Student: This site on the flagellar transcriptional regulator FlhD, from Acidovorax sp., sets charged side chains right beside an oily patch of leucines and methionine. How can a small helical binder suit both?

The target sequence is: MTSEQLLAEIREANLTYLMLAQTLIRQDKAEAVFRLGLNEEAADILASLSAAQVLKLASRNTLLCSFRVDDELVWSLLTSHNTPRKAASEATNTLHANILMASRVSEVL

The starting minibinder is: SRAELRRMANLPEARALIRDSARRQVAALNGGDLQGLLKAFAEFRRKLYDLFKRKGLSEPDIQEAIAIAVGFLQDELESILDRQR

Backbone model:
Amino acid sequence: MTSEQLLAEIREANLTYLMLAQTLIRQDKAEAVFRLGLNEEAADILASLSAAQVLKLASRNTLLCSFRVDDELVWSLLTSHNTPRKAASEATNTLHANILMASRVSEVL
Amino acid sequence: SRAELRRMANLPEARALIRDSARRQVAALNGGDLQGLLKAFAEFRRKLYDLFKRKGLSEPDIQEAIAIAVGFLQDELESILDRQR
Repeated sequence: MTSEQLLAEIREANLTYLMLAQTLIRQDKAEAVFRLGLNEEAADILASLSAAQVLKLASRNTLLCSFRVDDELVWSLLTSHNTPRKAASEATNTLHANILMASRVSEVL
Repeated sequence: SRAELRRMANLPEARALIRDSARRQVAALNGGDLQGLLKAFAEFRRKLYDLFKRKGLSEPDIQEAIAIAVGFLQDELESILDRQR
């Protein structure tokens, strides 16, 4: 992929993201704040942008959206594809242990 | 060559597709029409692909010519929106 191709793809992704974000905010601001991870002030600003401002903001060399998944545990689960059975087994074992703990507490009460 | 691919992106048919897509994208942006924007993106790429395929370009050359045409589309979008100010 050439540098020119990459910039074109980034711009298109940013336009799609910005328009989706504006649509969400205009339909239900509280839901949009939750789904976008923005505060209310930022949401109001984003929804107020003109088409020219949206295009200017979208036309950059980086994506405007970022990963909200920055928990080391979540990243570890996403990257354990070589042993998905082991990862699932560990989650199952953790859940099973929690159930046993809850069961023992219930018996005492 | 890059010069040849730039010439392909400047063909009258390609310029017409660029102008049409730019008008549709501005209309979608101004109207808050996400589905219209996505449709305009897809139709632009499909029509350019078909055009450049008919001109005998290889798959890598088609993708590069499309990228150049997207650059011209960017210029057209900016021009339309500047006139609306």

Tutor: Every structure and outcome here is a prediction, and none rests on a binding measurement. At the start, binder L29, L34, L37, L77 and L81 cover the oily patch, which includes target L15, M19, L20 and L55, while binder R45 forms salt bridges with target E9 and E12. Each step makes one mutation in the binder and compares the result with the running best.

Student: What does E64S do? This glutamate in binder helix 4 only grazes target Q5.

Tutor: It ranks lower, so the starting design stays. Serine also just brushes Q5, and the contacts don't explain the loss.

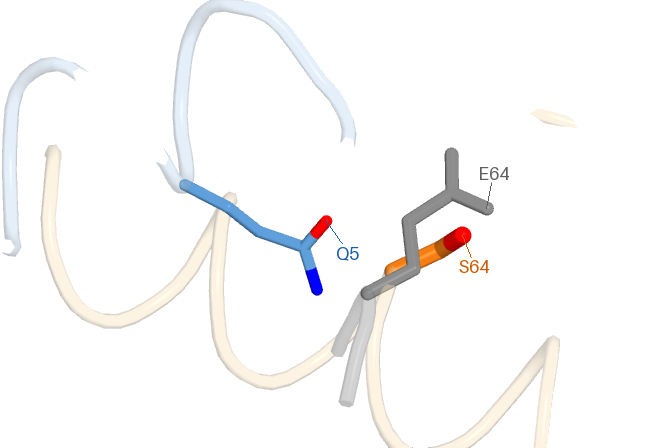
E64S near target Q5, with the old side chain in gray, the new one in orange and target residues in blue. These views use one predicted model apiece and draw its polar contacts as dashes; the text goes by what most predictions agree on, which may be fewer bonds.

Student: And F41R, in helix 3? The phenylalanine rests against target E12 and L15.

Tutor: That is a predicted gain, and it becomes the running best. Arginine still lies against E12 and adds hydrogen bonds to its backbone and to target T16. Binder L29 picks up target L15, while binder L38 loses T16. A long side chain with a positive, hydrogen-bonding tip probably suits this acidic, polar spot better than a ring does.

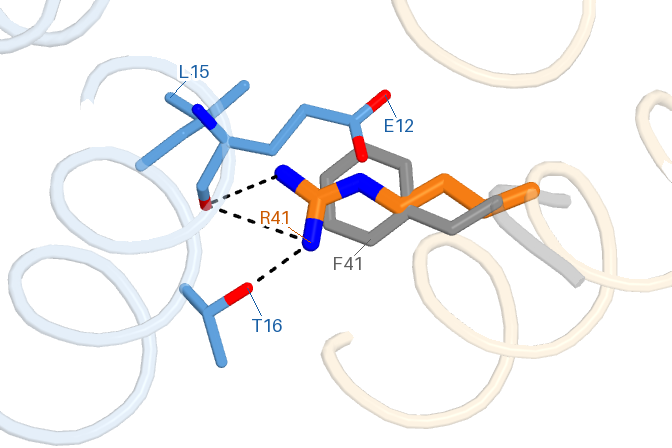
F41R with target E12, L15 and T16.

Student: What about R41Y, replacing the arginine that bonds to target E12 and T16?

Tutor: It ranks far lower, and R41 stays. The prediction gives no reliable placement for this variant, so its contacts can't be described. Losing the arginine's hydrogen bonds is a plausible cause.

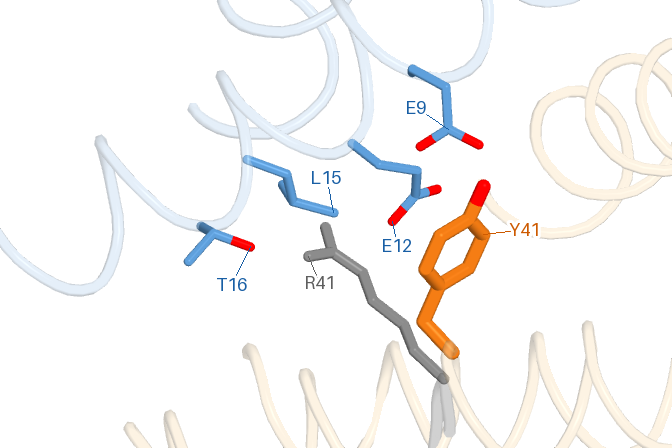
R41Y with target E9, E12, L15 and T16.

Student: In helix 2, binder L29 now touches target L15 and M19. How does L29V fare?

Tutor: It is computed to be unfavorable, so leucine remains. Valine keeps both contacts and adds target A51 and V54. Elsewhere, polar contacts rearrange around target E4 and Q5, binder L37 loses target M19, and binder L77 loses target L55. The shorter, branched side chain may make the binder settle differently, at the expense of packing by other residues.

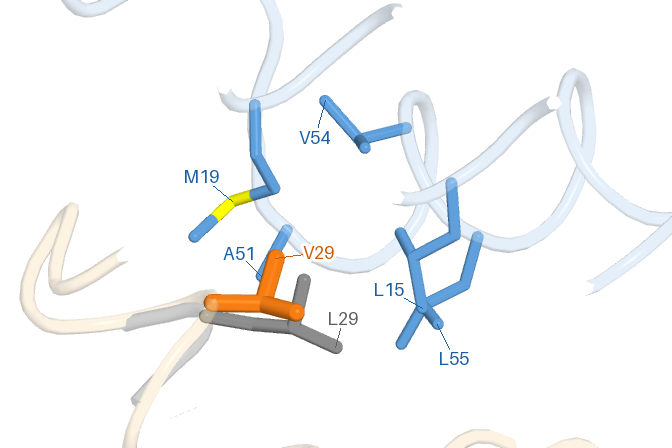
L29V with target L15, M19, A51, V54 and L55.

Student: Binder L37, in helix 3, leans on target M19. What happens with L37Y?

Tutor: The ranking hardly moves, and the mutation is not carried forward. Tyrosine touches both target L15 and M19, but among other shifts, binder L29 loses L15 and binder R41 loses its hydrogen bond to the target E12 backbone. The gains and losses may simply cancel.

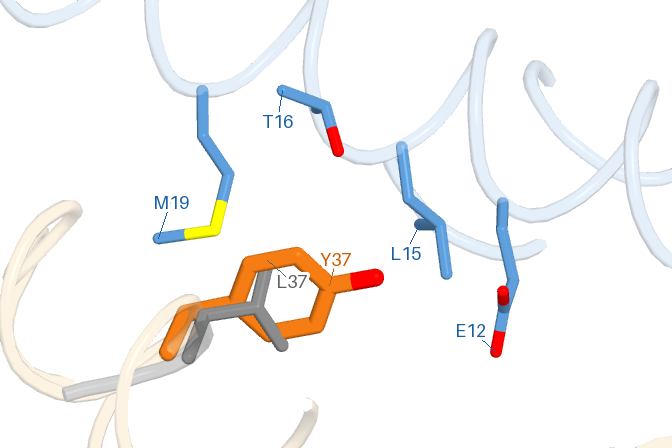
L37Y with target E12, L15, T16 and M19.

Student: And A67Q? That alanine in helix 4 sits against target Q5.

Tutor: A predicted loss, so alanine is kept. Glutamine still touches Q5 and reaches target E9 with a hydrogen bond. A few contacts appear elsewhere, and binder L81 loses target A52. The contacts offer no clear explanation, though a new hydrogen bond need not repay the cost of stripping water from polar groups.

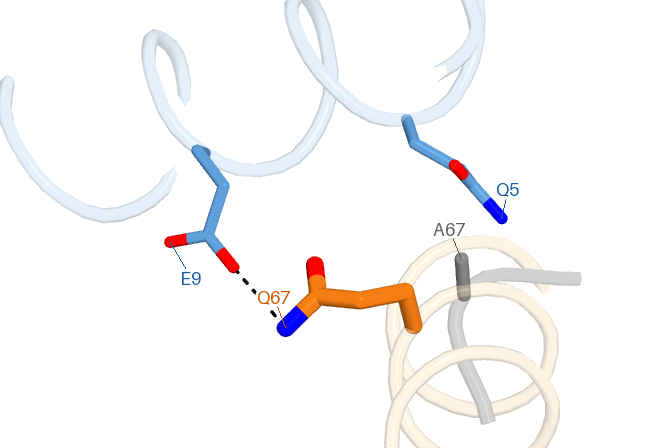
A67Q with target Q5 and E9.

Student: Binder Q74, also in helix 4, touches target R11 and hydrogen-bonds to the backbone of target A8. What comes of Q74Y?

Tutor: This step ranks higher, and Y74 joins R41 in the running best. The bond to A8 goes, but the ring lies against target R11, E12, L15 and L55. Binder R41 also gains a salt bridge with E12, and binder E64 a hydrogen bond to target T2. The broad ring seems to span the boundary between the charged and oily surfaces, covering the carbon stems of charged residues along with the leucines.

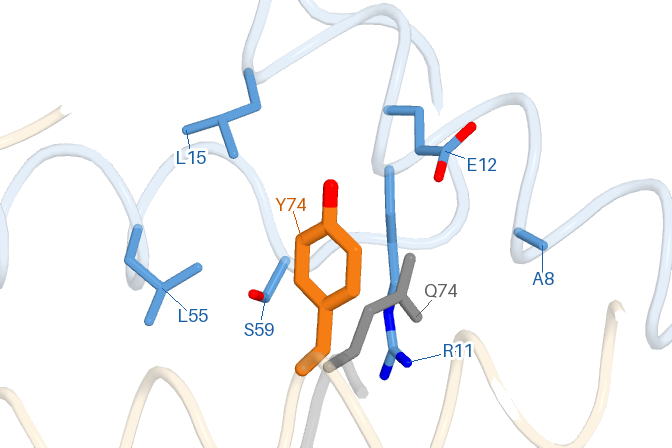
Q74Y with target A8, R11, E12, L15, L55 and S59.

Student: Suppose Y74V then replaces that ring, which touches target R11, E12, L15 and L55?

Tutor: The predicted loss is large, and tyrosine stays. Valine makes only a glancing contact with target S59, and binder L29 and L37 both lose target L15. Being hydrophobic is apparently not enough here, since valine probably lacks the reach to cover that surface.

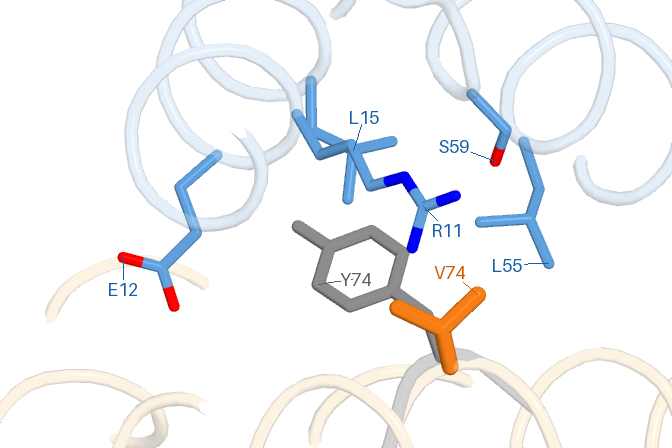
Y74V with target R11, E12, L15, L55 and S59.

Student: One helical turn away, binder V70 rests on target A8. What does V70W do?

Tutor: It ranks lower, leaving valine in place. Tryptophan contacts target E12 instead and hydrogen-bonds to it, as binder Y74 now does too. However, binder R45 loses its salt bridge with E12, and binder E64 lets go of target T2. The bulky ring may disturb a polar network that already serves E12 well.

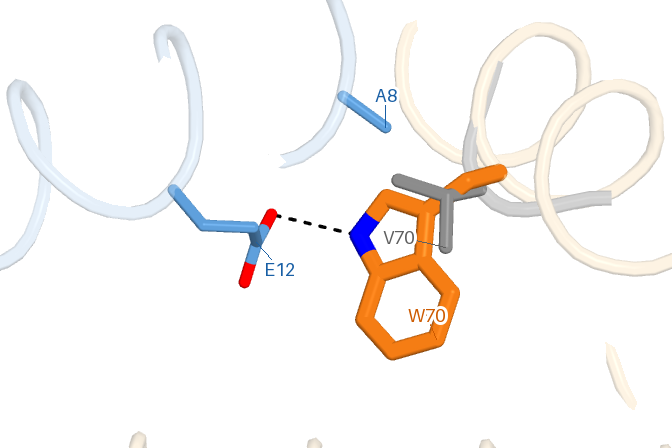
V70W with target A8 and E12.

Student: How about Q63S, in helix 4? In the running best, that glutamine only skims target Q5.

Tutor: It is computed to be roughly neutral, and Q63 is retained. Serine is just as marginal against Q5. Binder E64 loses its contacts with target T2 but also escapes the like charge of target E4, which may be an even trade.

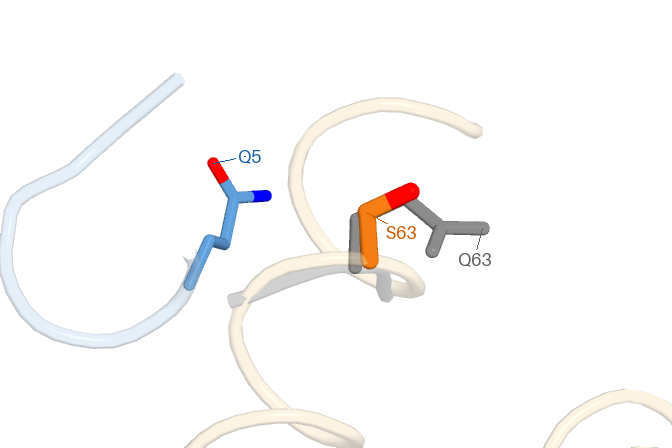
Q63S with target Q5.

Student: What does R41Y do with Y74 present? The arginine now has a salt bridge to target E12, besides its packing there and its hydrogen bonds to the E12 backbone and target T16.

Tutor: It is computed to be strongly unfavorable again, so R41 stays. Tyrosine at 41 touches E12 but makes none of those polar bonds, and binder R45 loses its bridge to E12 as well. Binder Y74 trades its packing on E12 for hydrogen bonds. Since both phenylalanine and tyrosine rank below arginine, this position likely needs the charge and multiple hydrogen-bond donors that arginine supplies.

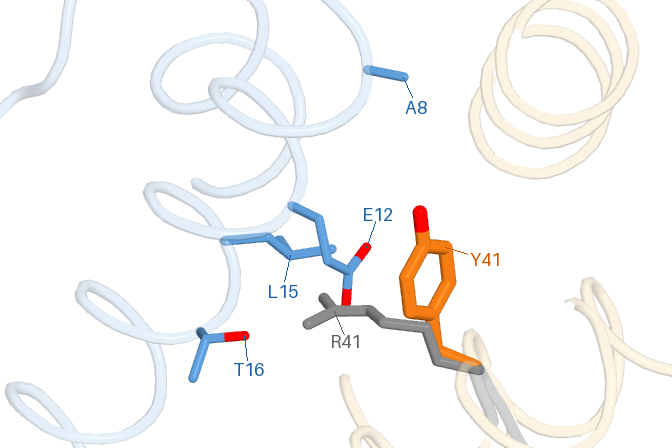
R41Y with target A8, E12, L15 and T16.

Student: Binder L77, in helix 4, lies against target L55. What about L77M?

Tutor: That mutation is computed to be favorable, and M77 enters the running best. Methionine touches the same L55, and binder E64 gains a hydrogen bond to target Q5. A flexible, unbranched chain may fit the leucine more comfortably, although the contacts change too little to settle the reason.

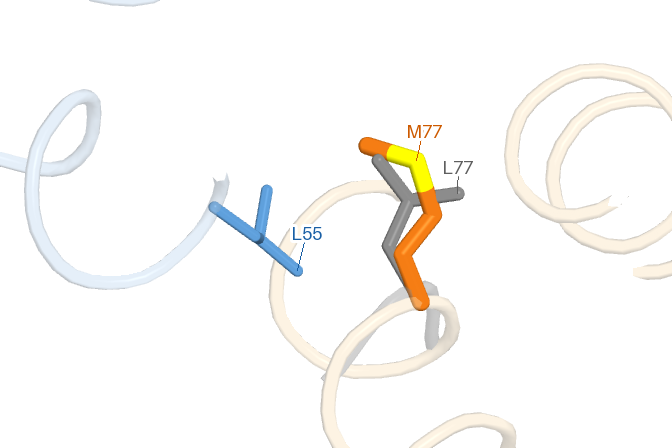
L77M with target L55.

Student: And L29M, where the binder's leucine touches target L15 and M19?

Tutor: It ranks about level with the running best, which keeps L29. Methionine holds both contacts and extends to target A51 and L55, while binder L37 loses M19. As with valine, extra contacts at this position seem to come at the price of packing elsewhere.

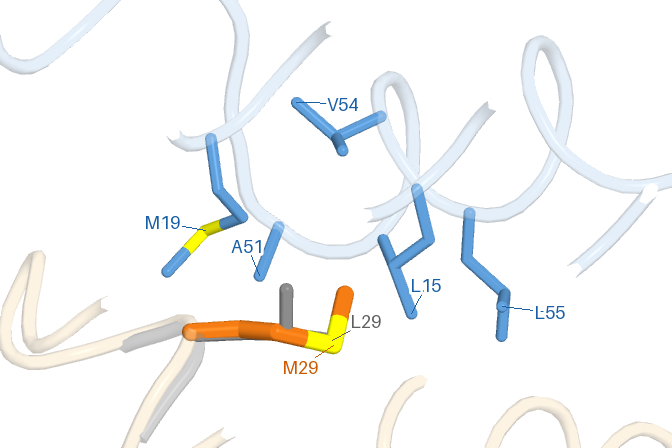
L29M with target L15, M19, A51, V54 and L55.

Student: What happens with Y74E? The ring being replaced covers target R11, E12, L15 and L55.

Tutor: The result is a predicted loss, and Y74 remains. Glutamate lies against R11 and forms a salt bridge with it, but gives up the other three residues. The bridges from binder R2 to target E4 and from binder R41 to target E12 also go, along with binder E64's bond to target T2. One new charge pair probably cannot replace the ring's broad coverage.

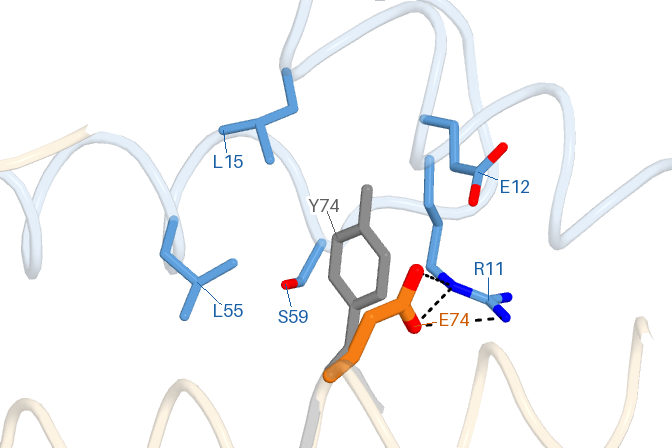
Y74E with target R11, E12, L15, L55 and S59.

Student: And V70I, at the binder valine resting on target A8?

Tutor: There is essentially no predicted change, so V70 stays. Isoleucine keeps A8 and also touches target E12. There seems to be room for one more carbon without the disturbance that tryptophan brings, but little to gain from it.

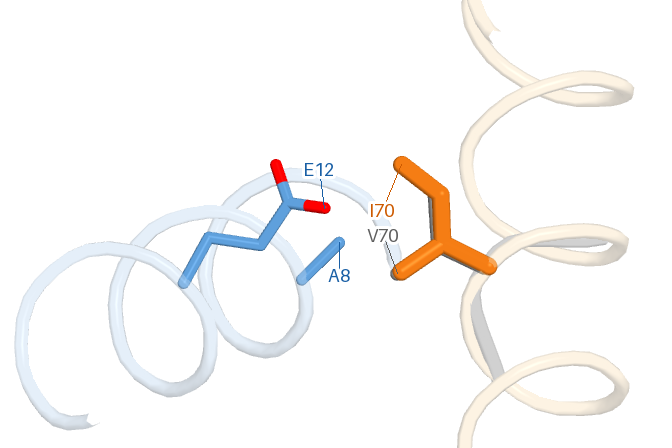
V70I with target A8 and E12.

Student: Which design ranks highest overall?

Tutor: The one carrying F41R, Q74Y and L77M. It ranks far higher than the start, and its interface is predicted with confidence.

Its sequence is: SRAELRRMANLPEARALIRDSARRQVAALNGGDLQGLLKARAEFRRKLYDLFKRKGLSEPDIQEAIAIAVGFLYDEMESILDRQR

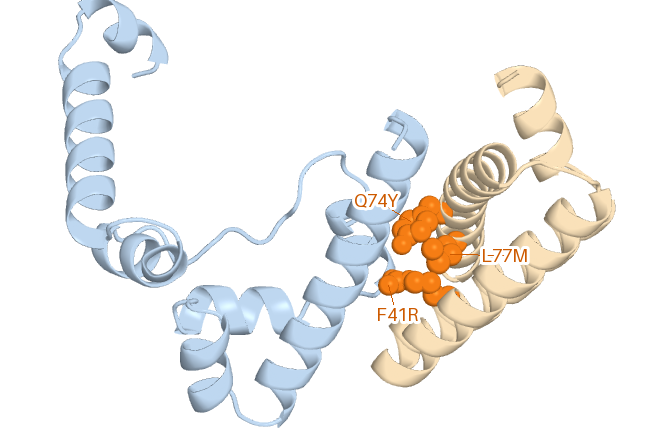
The whole final complex, with the target in pale blue, the binder in pale orange and the side chains that differ from the start as orange spheres.

Student: So what does this target want from a binder?

Tutor: The predictions favor arginines facing the target's glutamates: binder R41 at E12 and neighboring T16, supported by binder R45 at E9 and E12 and binder R2 at E4. Where the charged surface meets the oily one, they favor a broad ring, binder Y74, across target R11, E12, L15 and L55. On the oily patch, methionine is preferred to leucine at binder position 77, with binder L29, L34, L37 and L81 completing the cover, and binder E78 pairs with target K56 nearby. The roles of binder R2, L34, R45, E78 and L81 rest on modelled contacts alone.

The predictions argue most strongly against tyrosine at binder position 41 and valine at 74. They also disfavor glutamate at 74, valine at 29, serine at 64, glutamine at 67 and tryptophan at 70. Overall, they favor modest side chains at 67 and 70, with the salt bridges to target E12 and the packing on target L15 and L55 kept intact.